# A nanobody against a GyrI-like domain

The target was a GyrI-like small molecule binding domain-containing protein from Puia.

Target sequence: MLIRTHPFMNVLYTARQARLGDLQSYAGTVVRDLYRYVADLDLLVCGPQYWFYYGVDGRPDTKFTLEVALPVEGKIPTALLPYFKQIPAFRCLSSRYEGPWEGIAQEYEKMMQHIKENQLRMNGIYAESFLHIDTDHPDNQITEILIGLC

Starting nanobody, numbered sequentially along the chain: QVQLVESGGGSVQAGGSLRLSCAASGRTDSIAGVAWFRQAPGKERENVAVILRIEGATYYAESVKGRFTISRDNAKNTVYLQMNSLKPEDTAVYYCAAAKKTKDDLDDPANYDYWGQGTQVTVSS

The predicted pose of the binder on its target:
Amino acid sequence: MLIRTHPFMNVLYTARQARLGDLQSYAGTVVRDLYRYVADLDLLVCGPQYWFYYGVDGRPDTKFTLEVALPVEGKIPTALLPYFKQIPAFRCLSSRYEGPWEGIAQEYEKMMQHIKENQLRMNGIYAESFLHIDTDHPDNQITEILIGLC
Amino acid sequence: QVQLVESGGGSVQAGGSLRLSCAASGRTDSIAGVAWFRQAPGKERENVAVILRIEGATYYAESVKGRFTISRDNAKNTVYLQMNSLKPEDTAVYYCAAAKKTKDDLDDPANYDYWGQGTQVTVSS
């Protein structure tokens, strides 16, 4: 684990209200659709897909904002600016988790313990960067977990 | 590589409604957006409405806002134009057009790669 500043990004994104207890129901074509939109717009994908969790408290029933985002570069048509946002650089605790996605919750627990032990202050932003996805070999997957800090 | 066929045109009294359909065939996976244009006699072709592949992205000419609705059925590869509260000035040939890329000037016919043959809409007083 390390404390770092995550760099600024321009992203194409979708947003929805979600609950942690229902996350699997949001699987589907969302990321594939984002890639299609990038191709429609002659944009370049310049980083991995991100899942941002705004307003989570660890409880399965708390409603929060889920954003699924692709970092992009290129000229954005003015009519489509609402489908894009700038994510400013942010201070975070970072952990690179290697393995199946089922183990991500345990990695969050380790990160929360580290935050408590070091008296760090969270800002309520949680993110996952999917650096490598391999559904045929889940042990090879690489996910960076980001907990935003004050 | 894409063929567009309009249907649903016809004659209607002022205040009436029509629904136009644009059925796409061929390489429809390449379509980033679909627009309706119209051309009245002696006038230039003008944009009426646009629907993009991006969910929820629709655009309307000011003269039709609140009266016309563009929509899509992806399973049928068909785009619709629901035209309500029709006026005599809506009388025109209506064209469906498709673009491979999304650009700033959504109302510019030059940004559309494929065109249908048109369907006549006539609104009488």

All structures were computed, and each substitution's effect on binding was likewise predicted rather than measured.

## CDR2 and CDR3 against the target's loop and helix

The first variant changed nanobody residues L to I at position 52, G to D at 56 and Y to N at 59. By prediction, it bound less well than the starting design. I52 still lay against target L80, but D56 lost the glycine's backbone hydrogen bond to target Y83. N59 kept neither the tyrosine's packing on target A79 nor its hydrogen bond to that backbone. These losses along the target's loop probably explained the decline.

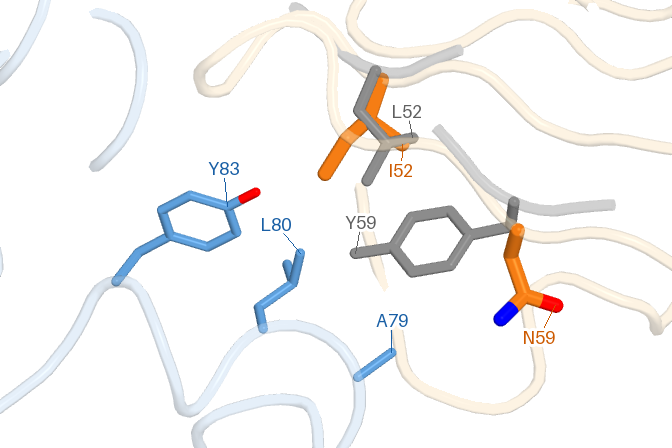
L to I at position 52 and Y to N at 59 near target A79, L80 and Y83, with old side chains gray, new ones orange and target residues blue. Dashes in these pictures mark polar contacts in a single prediction; the text goes by what most predictions agree on, which may be fewer bonds.

Next came I to W at position 54 and T to R at 102, giving a far looser predicted binder. I54 had nestled among target Y37, L80 and Y83, while T102 had touched target L41 and L80 and formed a backbone-to-backbone hydrogen bond with target D40. No reliable complex emerged, perhaps because the replacements were too large for this hydrophobic patch.

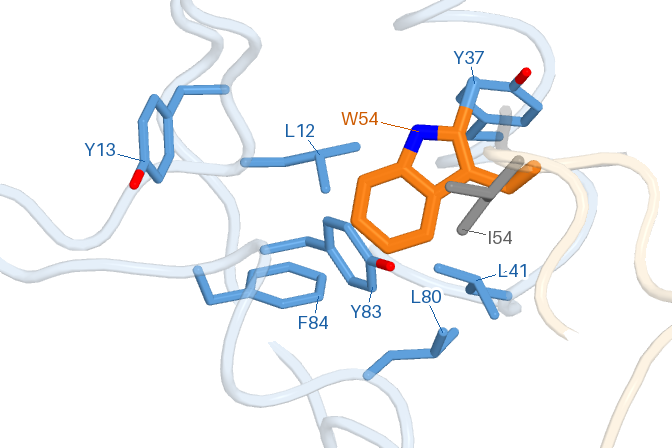
I to W at position 54 among target Y37, L41, L80 and Y83.

For A to L at position 32, Y to K at 59 and T to S at 102, predicted binding fell steeply. The variant had no dependable placement. Leucine may have crowded target D40, where the small A32 had rested, while lysine removed the ring over target A79 and serine offered less nonpolar surface to target L41 and L80.

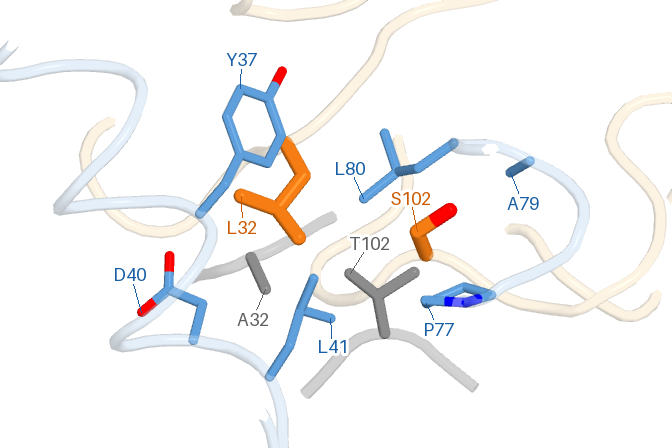
A to L at position 32 and T to S at 102 near target D40, L41 and L80.

With A to K at position 99 and T to V at 102, the modelled complex bound more tightly than the starting design, and both substitutions were carried forward. Neither residue at 99 made a lasting target contact. V102 kept the backbone bond to target D40 and the packing on L41, but lost L80. Trading threonine's hydroxyl for a methyl plausibly suited the neighbouring leucine, although the contacts did not explain the gain or show which substitution supplied it.

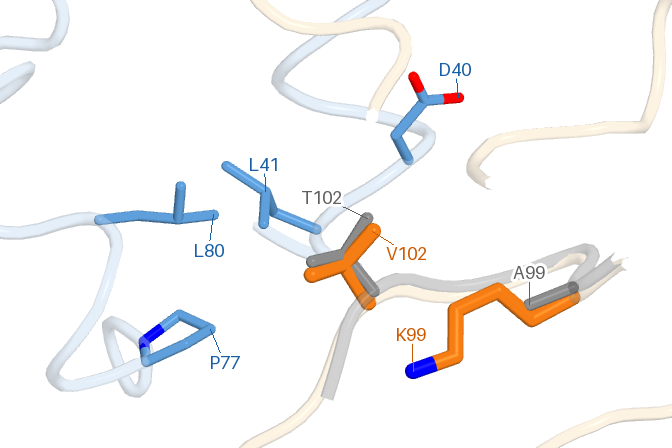
T to V at position 102 and A to K at 99, with target D40, L41, P77 and L80.

## Around target Y37, D40 and A79

In the calculations, A to H at position 32 with E to L at 55 appeared to compromise binding severely, compared with the best design so far. E55 had packed against target Y37 and Y83 and hydrogen-bonded to Y37. Leucine has no polar side-chain group for such a bond, and histidine added bulk beside target D40. Either might explain why the binding mode became uncertain.

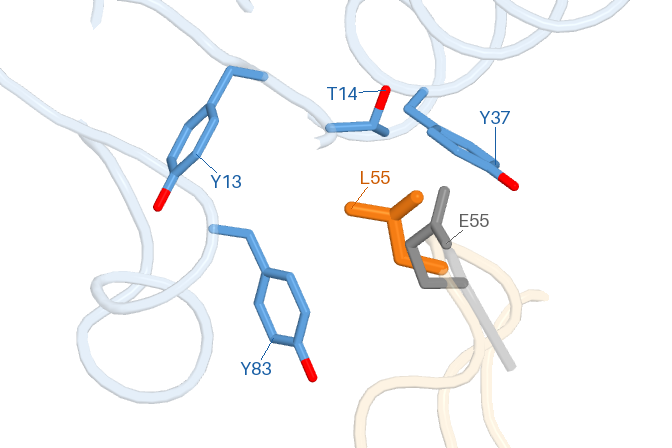
E to L at position 55 beside target T14, Y37 and Y83.

The next variant combined A to F at position 57, V to L at 102 and L to I at 106, and was computed to be a much looser binder. A57 had touched target Y83, V102 had packed on target L41, and L106 had only grazed target A79. With no credible complex to inspect, crowding by the phenyl ring or a poor fit of the longer leucine remained conjecture.

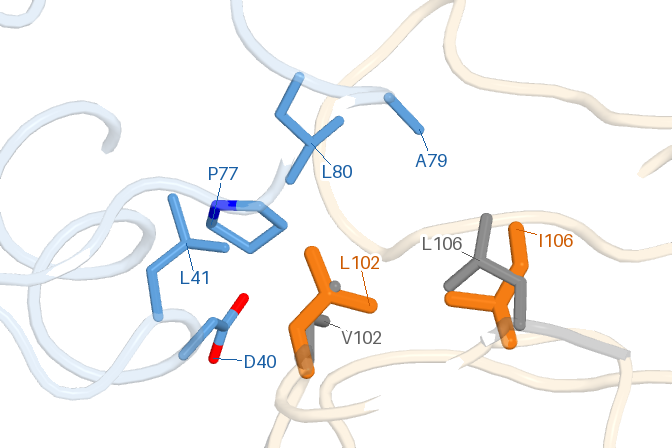
V to L at position 102 and L to I at 106, overlaid on the earlier design's pose near target D40, L41 and A79.

After Y to W at position 59 and V to I at 102, predicted binding moved downward. I102 preserved the backbone bond to target D40 and packed on both D40 and L41. W59, however, merely brushed target A79 and lost the hydrogen bond to its backbone. The indole's poorer packing was a plausible cause, though neither substitution was tested alone.

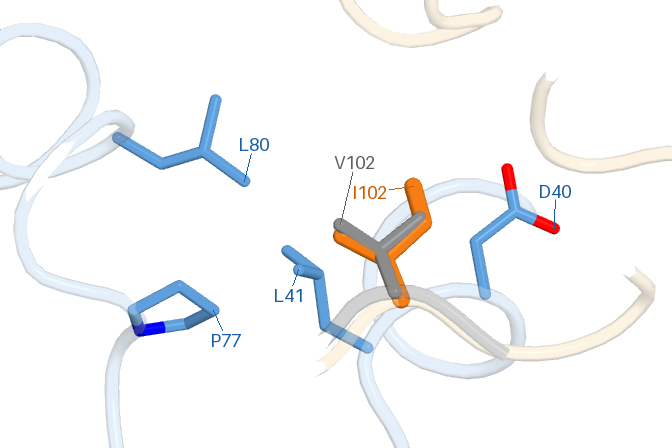
V to I at position 102 beside target D40, L41, P77 and L80.

The variant with I to V at position 54, A to E at 57 and Y to F at 59 formed a tighter predicted complex than the best design so far, and all three substitutions were kept. V54 retained target Y37 and L80, exchanging Y83 for L41. E57 reached further than alanine, packing on target L80 and Y83 and hydrogen-bonding to Y83. F59 gave up the hydrogen bond but still covered target A79.

Elsewhere, nanobody D104 gained a hydrogen bond to target T78, and nanobody R53 stopped packing on target Y37. The gain may have come from the three substitutions fitting together, with glutamate supplying both a nonpolar stem and a polar tip.

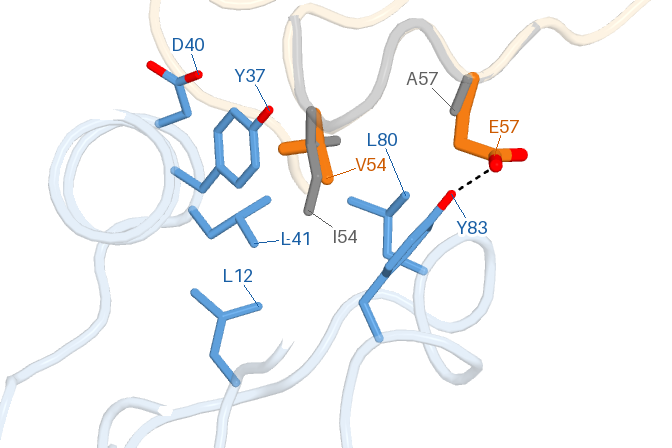
I to V at position 54 and A to E at 57 among target Y37, L41, L80 and Y83.

## The centre of CDR2 and the polar contacts of CDR3

According to the modelling, E to D at position 55, F to Y at 59 and L to E at 106 greatly weakened binding relative to this new design. No trustworthy arrangement was found. E55 had packed on target T14, Y37 and Y83, bonding to Y37 through both backbone and side chain. Aspartate kept the charge but may have lacked the reach, while E106 added a charge near target A79. Tyrosine at 59 had been accommodated earlier, making it a less obvious cause.

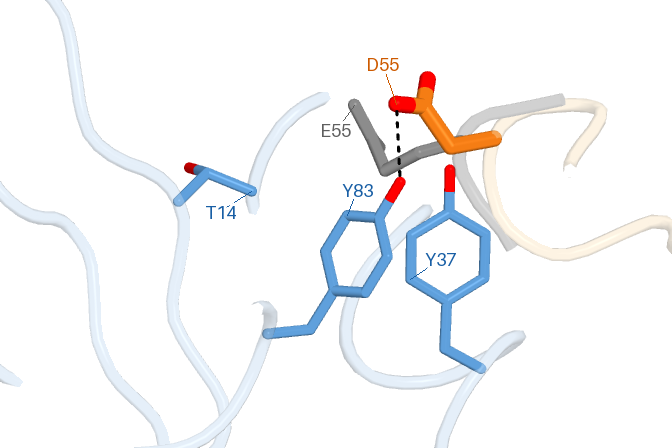
E to D at position 55 beside target T14, Y37 and Y83.

Evaluating R to G at position 53, V to R at 54 and L to Y at 106 gave a far weaker predicted binder, with no settled orientation. R53 had packed on target R36, despite their like charges, and formed a salt bridge with target D40. Glycine could do neither. Arginine at 54 brought a long, charged chain to a hydrophobic site, and tyrosine enlarged a marginal contact with target A79.

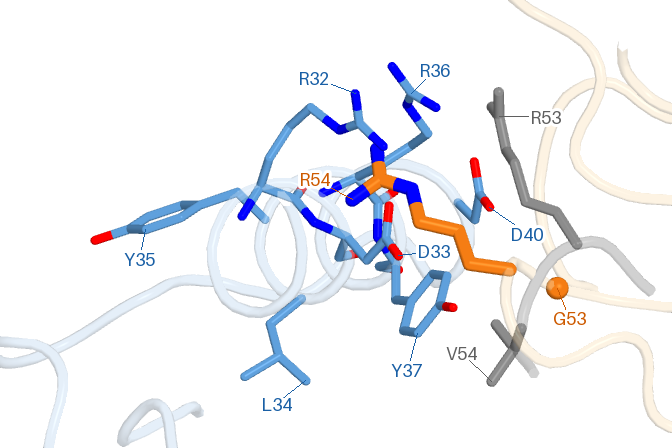
R to G at position 53 and V to R at 54, overlaid on the earlier design's pose near target R36, Y37 and D40.

With V to S at position 54, F to Y at 59 and D to T at 104, expected binding dropped sharply. The modelling could not place this variant convincingly. Serine was probably too small and polar to replace valine against target Y37, L41 and L80. Threonine also removed the carboxylate from a residue that had made two hydrogen bonds with target T78, one to its backbone.

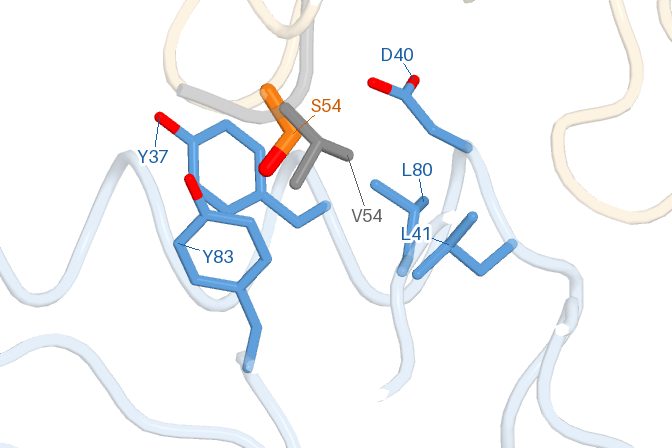
V to S at position 54, overlaid on the earlier design's pose among target Y37, L41 and L80.

The complex carrying R to F at position 53 and E to Y at 55 was predicted to bind less tightly than the best design so far. F53 lost the salt bridge to target D40 and only skimmed target Y37. Y55 packed on target L12, Y37 and Y83 and hydrogen-bonded to the backbone of Y13, but surrendered the bonds to Y37. Nanobody D29 gained a backbone hydrogen bond to target R36, and nanobody V54 now touched target D40. These additions apparently fell short of replacing the lost polar contacts.

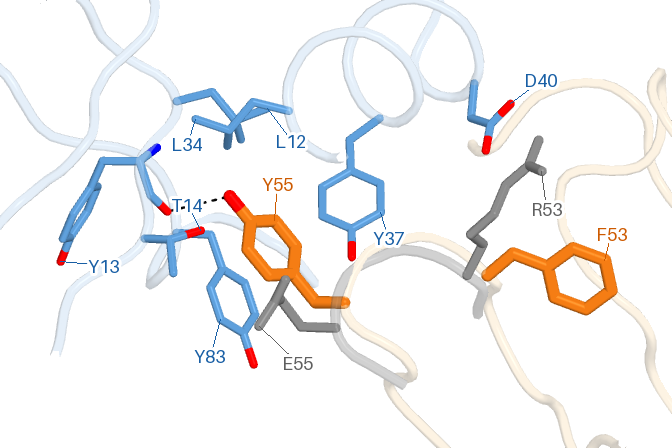
R to F at position 53 and E to Y at 55 near target L12, Y13, Y37, D40 and Y83.

In the predictions, L to Y at position 52, E to I at 57 and D to L at 104 appeared to impair binding heavily. The two aliphatic side chains could not reproduce the hydrogen bonds from E57 to target Y83 and from D104 to target T78. Tyrosine also added bulk where L52 had met target L80. No convincing complex remained to separate these possible causes.

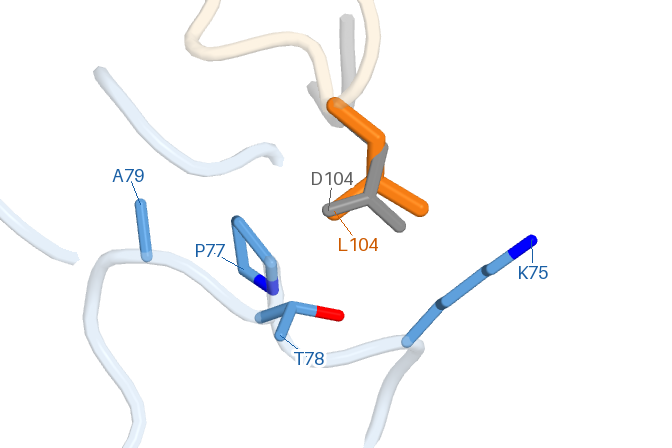
D to L at position 104, overlaid on the earlier design's pose near target K75, P77, T78 and A79.

Another variant tested V to A at position 54, E to K at 55 and F to Y at 59, and was modelled as a much poorer binder. Its position on the target was unresolved. Alanine probably underfilled the space among target Y37, L41 and L80, while lysine reversed the charge beside Y37 and could not accept a hydrogen bond as glutamate could.

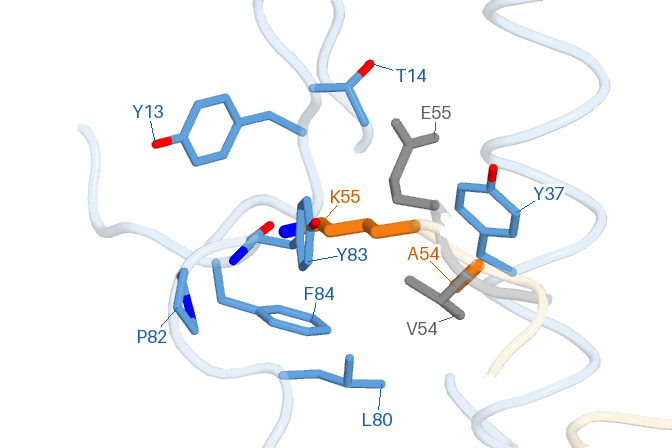
V to A at position 54 and E to K at 55, overlaid on the earlier design's pose near target T14, Y37, L80 and Y83.

For R to M at position 53 and K to A at 101, predicted binding went steeply downward. Methionine could not form the salt bridge with target D40, and alanine lacked the amine with which K101 had bonded to the backbone of target A39. Losing both links to the target's helix may explain why no well-defined complex formed.

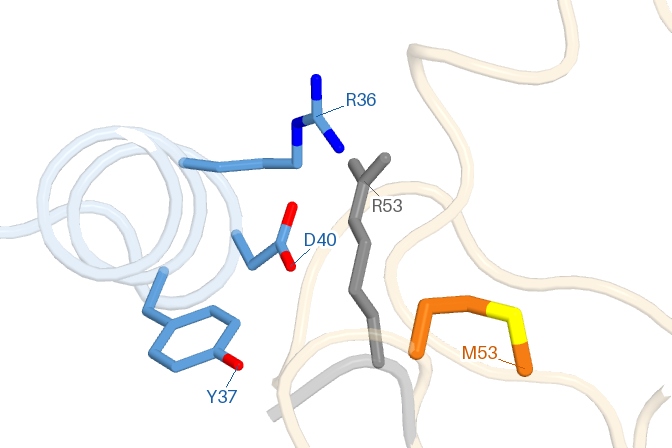
R to M at position 53, overlaid on the earlier design's pose beside target R36, Y37 and D40.

## The interface as a whole

The best design carried V54, E57, F59, K99 and V102. It was predicted to bind far better than the starting nanobody, through a confidently modelled interface.

Its sequence: QVQLVESGGGSVQAGGSLRLSCAASGRTDSIAGVAWFRQAPGKERENVAVILRVEGETFYAESVKGRFTISRDNAKNTVYLQMNSLKPEDTAVYYCAAKKKVKDDLDDPANYDYWGQGTQVTVSS

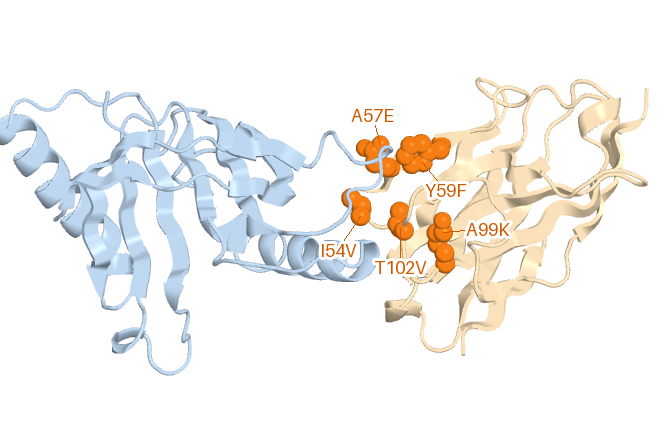
The whole final complex, with the target pale blue, the nanobody pale orange and side chains that differ from the start as orange spheres.

The predictions favored compact hydrophobic side chains against target Y37, L41 and L80: valine at nanobody positions 54 and 102, supported by leucine at 52. They also favored a small residue at 32 and a phenyl ring at 59 over target A79. Around this core, nanobody E55 and E57 bonded to target Y37 and Y83, and nanobody D104 to target T78. Nanobody R53 and K103 formed salt bridges with target D40 and D42, while nanobody K101 and the backbone of V102 held the main chain of target A39 and D40.

Because substitutions always came in groups, no single position's needs were proven. Taken together, the predictions argued against bulky, very small or polar residues at 54, larger residues at 32 or 102, and replacing the charged side chains at 53, 55, 57, 101 and 104.